# Reading the interface between a minibinder and VPS26

The starting design is a 73-residue minibinder that sits on a β-sheet of its target, vacuolar protein sorting-associated protein 26 (VPS26). Its first helix lies across the sheet, and its second strand pairs with a target strand. Every structure and binding effect here, however plausible, is a computed prediction and has not been measured.

Target sequence: MFFNFFFQVRNYSPLPSINNSIKMEVGIEDCLHIEFEYSKSKYHLKDVIVGKIYFLLVRIKIKNMELEIRRRESTGSGPNTYVETETLAKFELMDGAPVRGESIPVRLFLTPYELTPTYRNINNKFSVKYYLNLVLVDEEDRRYFKQQEINMFRLDETPQPS

Starting binder: MTKEELADKAMTIAQEYAEDYFGDAEDYKEQVFKFQFGDLPIIMIFDVPEDVDEDVKEEFAEKAAEEVEELLQ

Predicted complex (target, then binder):
Amino acid sequence: MFFNFFFQVRNYSPLPSINNSIKMEVGIEDCLHIEFEYSKSKYHLKDVIVGKIYFLLVRIKIKNMELEIRRRESTGSGPNTYVETETLAKFELMDGAPVRGESIPVRLFLTPYELTPTYRNINNKFSVKYYLNLVLVDEEDRRYFKQQEINMFRLDETPQPS
Amino acid sequence: MTKEELADKAMTIAQEYAEDYFGDAEDYKEQVFKFQFGDLPIIMIFDVPEDVDEDVKEEFAEKAAEEVEELLQ
């Protein structure tokens, strides 16, 4: 084989590093501290969201935790702006009460959903934005929300022959 | 309306107002907003720009709460 071929294979982009992670935190002083650590802020439309949830402080009993993907579409400008938000996916992340020090791996496949790319309106006429939304429910039915924007993009790839 | 449906709509409304009030800032701090809608307590956690006046944060919370309260009518 060829030194150039072997060297070219080694020069392909490395796999994403988890050390360069992004965090979504739910922090309520003296009560609750959860971190969802995930690898990137931009995902292609058929990607997999990979991450881990850490329960750093849990002094309340959590009975349910979900991760949602939400899409916000807006049209128009100024006082004639119309906004519509849709929950595209809900992922139940735990079955049972977590304890301090516990962590939960997350793998969320985007393939089943008909996603469109993130689009930021240049002329104030149309935008599409996506959010990860972490939802917790405690035993007293209090609901805790944290959201963080993520971006969706379409691969600019030619069809692969199979 | 179920509690789950109300909570989902409340979060949607608050998110939309937060985008309008805070959407393009560079530096954010985590802020906790506590709401009570009928018998439904909701705690929302938003990243809010560090330099936003407290009056603006109060206006955001008030506007979001008012629209959610209309769902209880």

Binder P41, I43 and I45 make the strand pairing through backbone hydrogen bonds with target R143 and F145. Binder A7, M11, I42 and M44 gather around the side chain of target F145. Salt bridges surround this nonpolar centre, joining binder K3, D8 and E19 to target D141, R70 and K129 respectively, and binder E30 and D47 to target K146.

All substitutions are in the binder. Each mutant is built on and compared with the incumbent, the best design so far, beginning with this one.

1. L40, on the binder's second strand, only grazes target D141 and R143. Would ordering L40→G give us a better binder than we have now? No, the prediction is a far worse binder, and the starting design stays. The mutant has no reliable placement on the target. So light a contact hardly explains so large a loss, but glycine is flexible and a poor strand former, and it may unsettle the segment that pairs with the target.

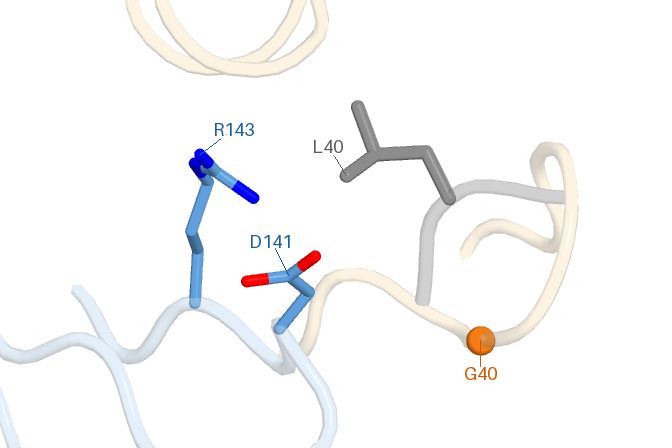
L40→G is overlaid on the earlier design's pose near target D141 and R143, with the old side chain in gray, the new residue in orange and target residues in blue. In every panel, a dashed line is a polar contact in that particular model; only those that persist from model to model count as bonds in the text.

2. Binder Q15 rests against target Y131 and Q147, while binder I43 lies against target R142 and Y144 as part of the strand pairing. Does Q15→K + I43→K leave binding increased, decreased or unchanged? Predicted binding is greatly decreased, and no trustworthy bound structure emerges. Added positive charge may be unwelcome on a surface rich in arginine and lysine, and position 43 also loses nonpolar character. We cannot divide the blame between the substitutions.

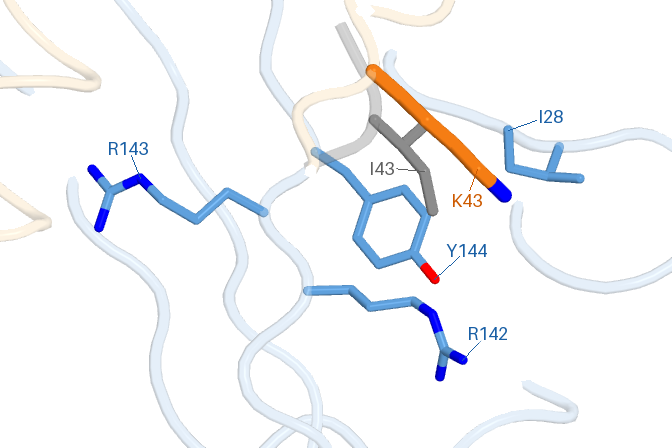
I43→K is shown with target I28, R142, R143 and Y144.

3. Binder E16 touches target R72 and V83 and hydrogen-bonds to target T85, whereas binder F46 has no consistent partner on the target. Could E16→I + F46→Q give the binder a tighter hold? No, a much looser hold is expected, with the binding position left uncertain. Isoleucine removes an acid beside an arginine, and glutamine puts a polar group where a ring may support the binder's fold. Either could be responsible.

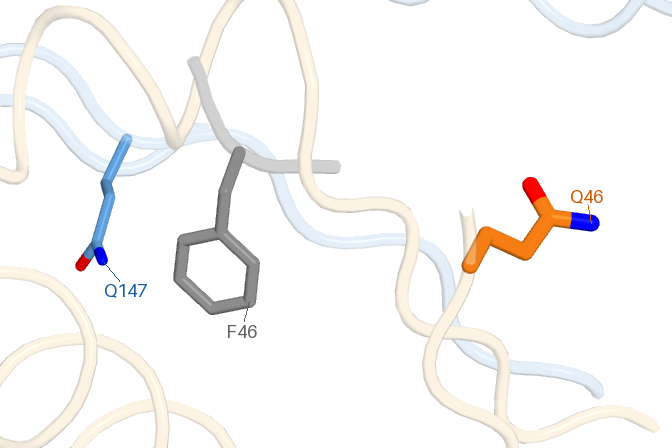
F46→Q is superimposed on the earlier design's pose beside target Q147.

4. Binder P41 leans on target R142 and makes a backbone hydrogen bond with target R143, and binder M44 meets target F145. If P41→D + M44→R were the only difference from the incumbent, would binding remain the same? No, it is predicted to fall sharply, and the complex cannot be modelled with confidence. Both substitutions put charge at nonpolar positions in the pairing strand, where shedding water to meet the target is probably costly.

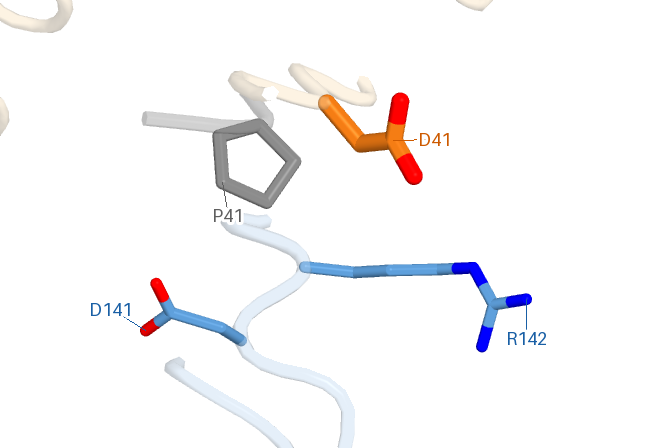
P41→D appears next to target D141 and R142.

5. Binder D8 forms a salt bridge with target R70 but also sits near the like charge of target E68. Binder F46 has no lasting target contact. Would D8→Y + F46→H be a better binder to order? No, it is computed to be far worse, with no dependable pose. Tyrosine would remove the repulsion and the salt bridge together, but this pair alone cannot tell us which position matters.

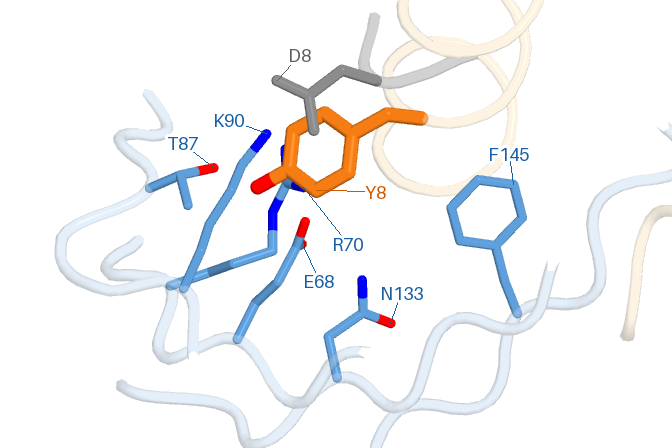
D8→Y is laid onto the earlier design's pose among target E68, R70, T87 and K90.

6. Now take F46→H alone, replacing a ring that does not steadily touch the target. Should we class binding as increased, decreased or unchanged? Decreased, and greatly so in the prediction, again without a credible complex. Target contacts do not explain this, though a nonpolar residue here may help hold the binder's strand in shape. Since this substitution is damaging enough by itself, the previous mutant says little about tyrosine at position 8.

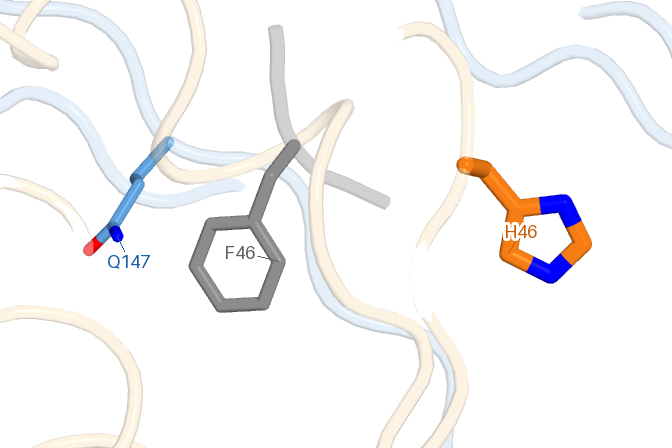
F46→H is set on the earlier design's pose near target Q147.

7. Binder D8 lies between an attraction to target R70 and a repulsion from target E68, and binder V32, on the first strand, just brushes target G27. Could D8→A + V32→L tighten the hold? No, the modelled hold is looser, and where the mutant sits is unclear. Losing the salt bridge may outweigh relieving the repulsion, or leucine may suit the strand less well than β-branched valine.

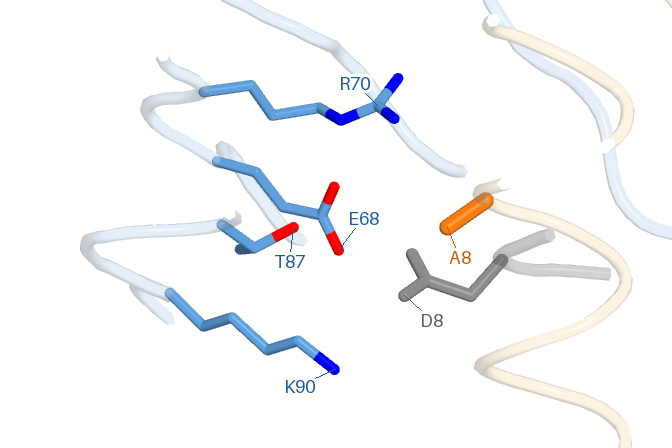
D8→A is shown with target E68, R70, T87 and K90.

8. Binder M11 reaches from the helix to lie against target R70 and F145. With M11→Q as the only difference, would binding stay the same? No, it is expected to decrease, and no firm pose is found. Glutamine is about as long as methionine but ends in a polar amide, which suggests that the space beside target F145 calls for a nonpolar side chain.

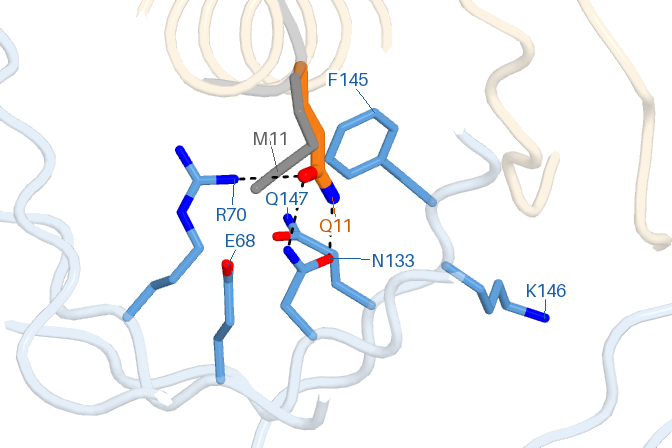
M11→Q is drawn amid target R70, N133, F145 and Q147.

9. Binder E30 and D47 both form salt bridges with target K146, although E30 is also close to the negative charge of target E25. Would ordering E30→F + D47→H improve on the incumbent? No, we would get a worse binder by prediction, with no convincing placement. Removing both acids probably leaves the target lysine without a countercharge, at a cost that any relief near target E25 fails to repay.

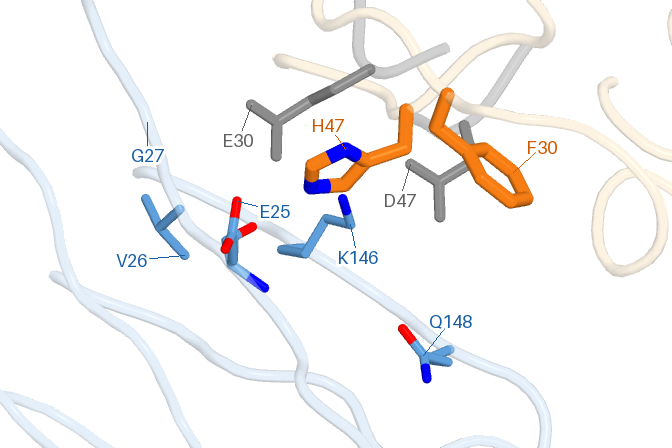
E30→F + D47→H is overlaid on the earlier design's pose near target E25, V26, K146 and Q148.

10. Binder Q15 contacts target Y131 and Q147, and binder I42 belongs to the cluster around target F145. Does Q15→Y + I42→K raise binding, lower it or leave it alone? It lowers predicted binding a great deal, leaving the bound arrangement in doubt. Lysine may bring charge into the nonpolar cluster, and tyrosine may crowd the helix against the sheet. The starting design is still the incumbent.

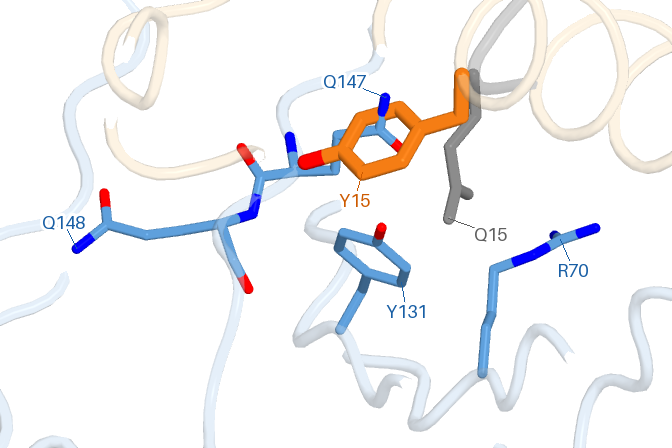
Q15→Y is placed on the earlier design's pose with target R70, Y131, Q147 and Q148.

11. Binder E16 lies along target R72 and V83 and hydrogen-bonds to target T85. Could E16→D, the same charge on a shorter side chain, give a tighter hold? Yes, the predicted hold is tighter, and this mutant becomes the incumbent. D16 forms a salt bridge with target R72, the binder shifts, and binder M44 loses touch with target F145. The shorter acid seems to present its charge to the arginine better, although the shift may also contribute.

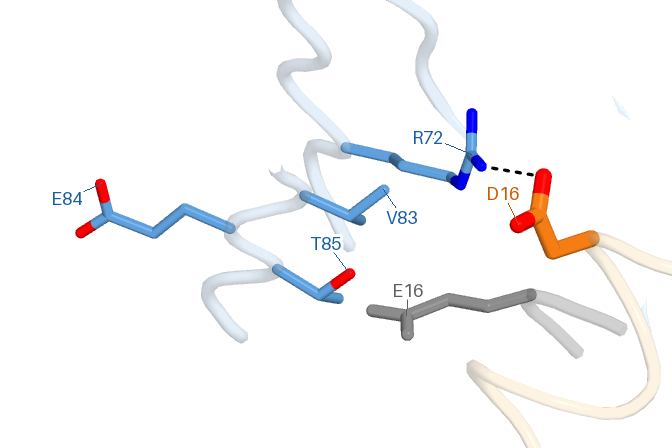
E16→D is shown beside target R72, V83, E84 and T85.

12. Binder E4, near the start of the helix, makes only glancing contact with target R143. If E4→Y were the sole change to the new incumbent, would binding remain the same? No, it is computed to drop steeply, and the mutant cannot be placed reliably. That faint contact is a poor explanation. Perhaps glutamate supplies longer-range attraction or steadies the helix's first turn, where negative charge is generally favorable.

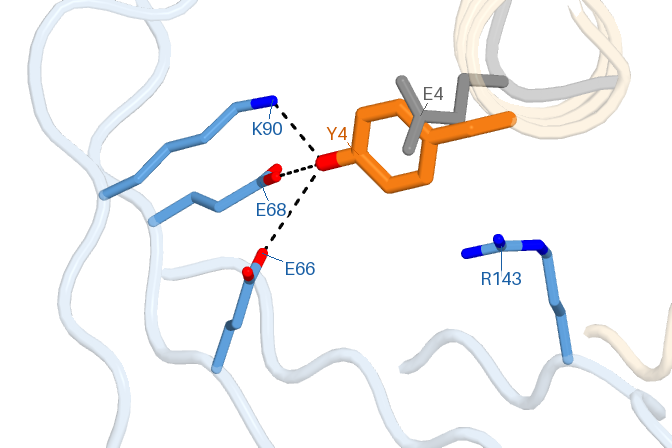
E4→Y appears with target E66, E68, K90 and R143.

13. In the incumbent, binder Q15 rests on target Y131. Would ordering Q15→N get us a better binder? No, the prediction is a roughly equivalent one, so glutamine stays. The pose moves, and N15 hydrogen-bonds to target Q147 in place of the contact with the tyrosine. One modest interaction apparently makes up for another, and an amide of either length is tolerated.

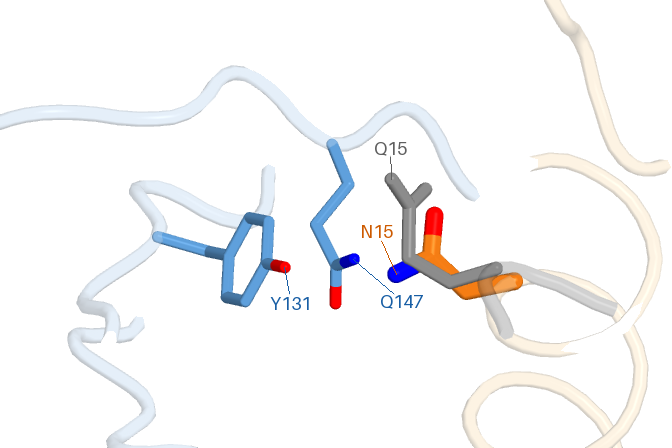
Q15→N is drawn with target Y131 and Q147.

14. Binder Y28, on the first strand, has no regular contact with the target, while binder I42 touches target F145. Is binding increased, decreased or unchanged by Y28→T + I42→F? Predicted binding is greatly increased, and both substitutions join D16 in the incumbent. T28 likewise has no steady partner, and F42 lies against target R143. As the binder resettles, its D8 gains a hydrogen bond to target T87, its M11 reaches target V135, and its D20 forms a salt bridge with target R72. Binder A7, M11 and I43 give up contacts with target F145, Q147 and R142 respectively. An aromatic ring offers arginine a broad surface and may encourage this seating, but T28 could act through the fold, so the credit belongs to the pair.

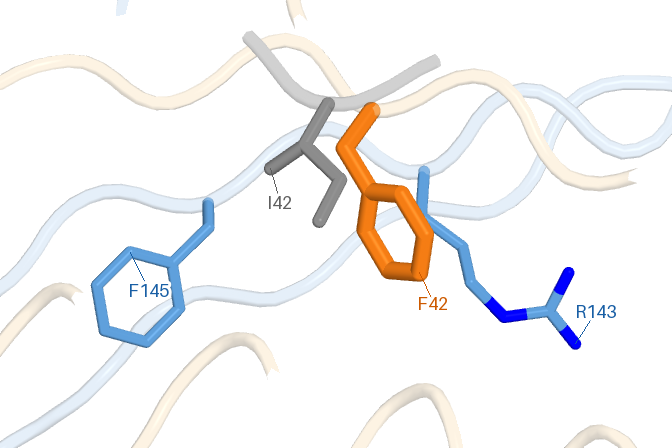
I42→F is shown next to target R143 and F145.

15. Binder E19 lies against target R72, forms a salt bridge with target K129 and hydrogen-bonds to target Y131. Could shortening this acid, with E19→D, strengthen the hold? No, the expected hold is much looser, and E19 stays. D19 keeps the bond to target Y131 but takes target R72 as its salt-bridge partner instead of K129. Binder E30 and V32 gain contacts with target E25 and I28, yet binder D8 and D16 lose their hydrogen bonds to target T87 and T85, and binder I45 leaves target M24. Glutamate's length is probably needed to reach the lysine while the helix stays well seated.

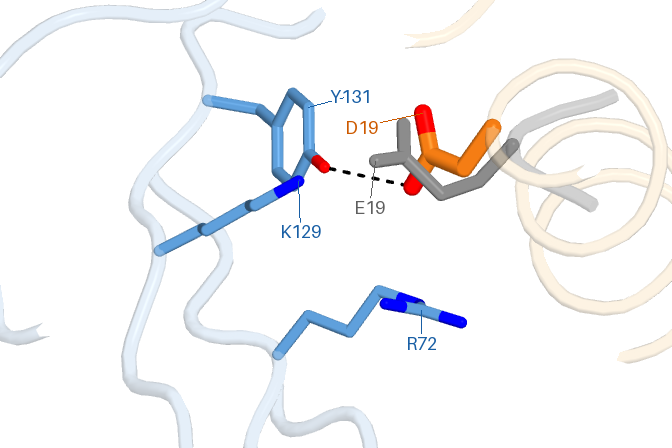
E19→D is seen among target R72, K129 and Y131.

16. Binder F42 rests on target R143, and in this incumbent binder M44 again touches target F145. If F42→Y + M44→I were the only difference, would binding hold steady? No, it is predicted to decrease greatly, and neither substitution is kept. Y42 touches both target R143 and F145, and I44 still meets F145, so the local contacts do not explain the loss. On the helix, however, binder D8 loses its links to target R70 and T87, and binder M11 parts from target V135. The added hydroxyl or the branched isoleucine may alter how helix and strand fit together.

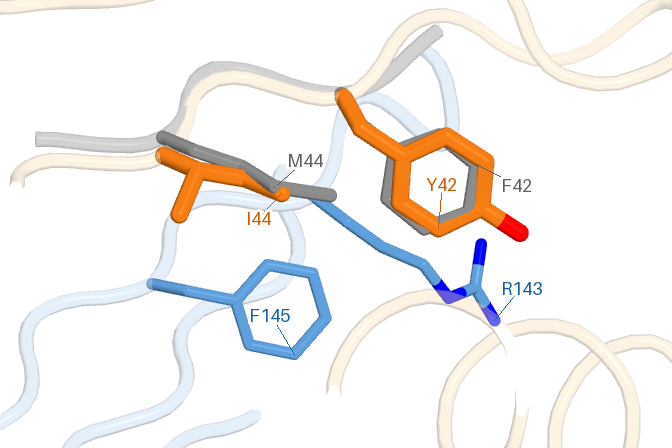
F42→Y + M44→I is shown with target R143 and F145.

17. Binder I43 touches target V26 and Y144 while its backbone pairs with target R143 and F145. Binder F46, in the present pose, lies against target F145 and Q147. Would ordering I43→M + F46→V give us a better binder than the incumbent? Yes, a better binder is predicted, and both substitutions are kept. M43 retains the backbone pairing and the contact with target Y144, while V46 has no steady target contact. The binder shifts so that its Q15 moves from target Y131 to F145 and its E30 hydrogen-bonds to the backbone of target E25. Against that, binder D8 loses its bonds to target R70 and T87, and binder D24 approaches the like charge of target E149. These mixed changes give no clear explanation. Flexible methionine and a smaller residue at 46 that is still nonpolar may together let the strand settle better.

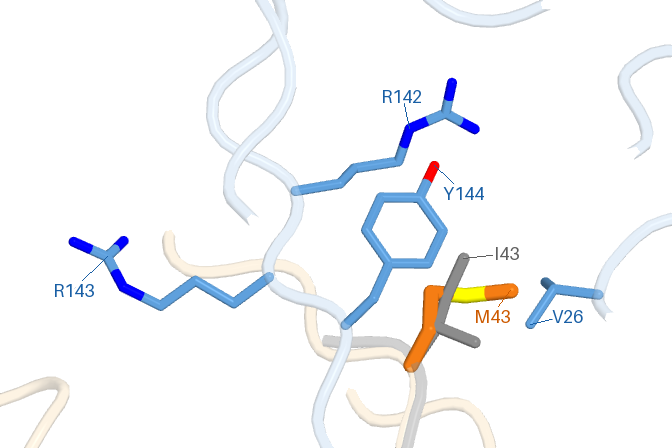
I43→M is drawn with target V26, R142, R143 and Y144.

The best design in the series carries E16→D + Y28→T + I42→F + I43→M + F46→V. It is predicted to bind far better than the start, and its interface is modelled with confidence.

Final binder: MTKEELADKAMTIAQDYAEDYFGDAEDTKEQVFKFQFGDLPFMMIVDVPEDVDEDVKEEFAEKAAEEVEELLQ

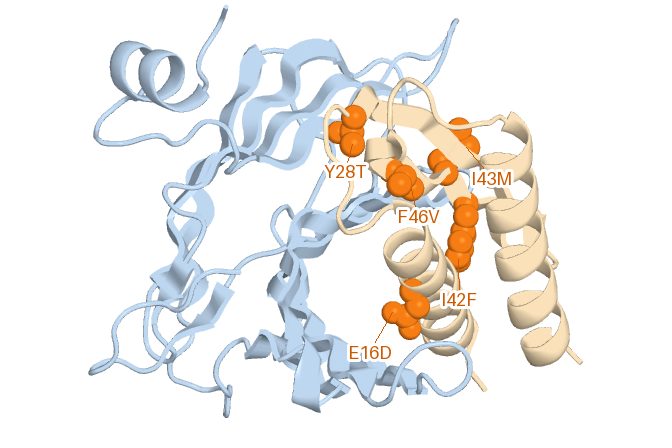
The whole final complex shows the target in pale blue and the binder in pale orange, with side chains that differ from the start as orange spheres.

What, then, does this target want from a binder? The predictions favor a strand whose positions 41, 43 and 45 pair with the backbone of target R143 and F145, and whose side chains are nonpolar. Binder M11, F42 and M44 enclose target F145, binder M43 lies on target Y144, and binder I45 covers target M24 and V26. Phenylalanine at 42, methionine at 43 and valine at 46 are each favored only as part of a paired substitution.

Around that centre, the predictions favor acids of suitable length facing the target's basic residues: a short aspartate at binder position 16 for target R72, a longer glutamate at 19 beside target R72 and Y131, and negative charge at 30 and 47 for target K146, though those two are changed only together. Binder position 15 accepts either glutamine or asparagine.

The predictions disfavor glutamine at binder position 11 and the mutants that put charge into positions 41 to 44, as well as tyrosine at 42 combined with isoleucine at 44. They also warn against glycine at 40, histidine at 46 and tyrosine at 4, each of which replaces a residue that hardly meets the target and still costs a great deal of predicted binding.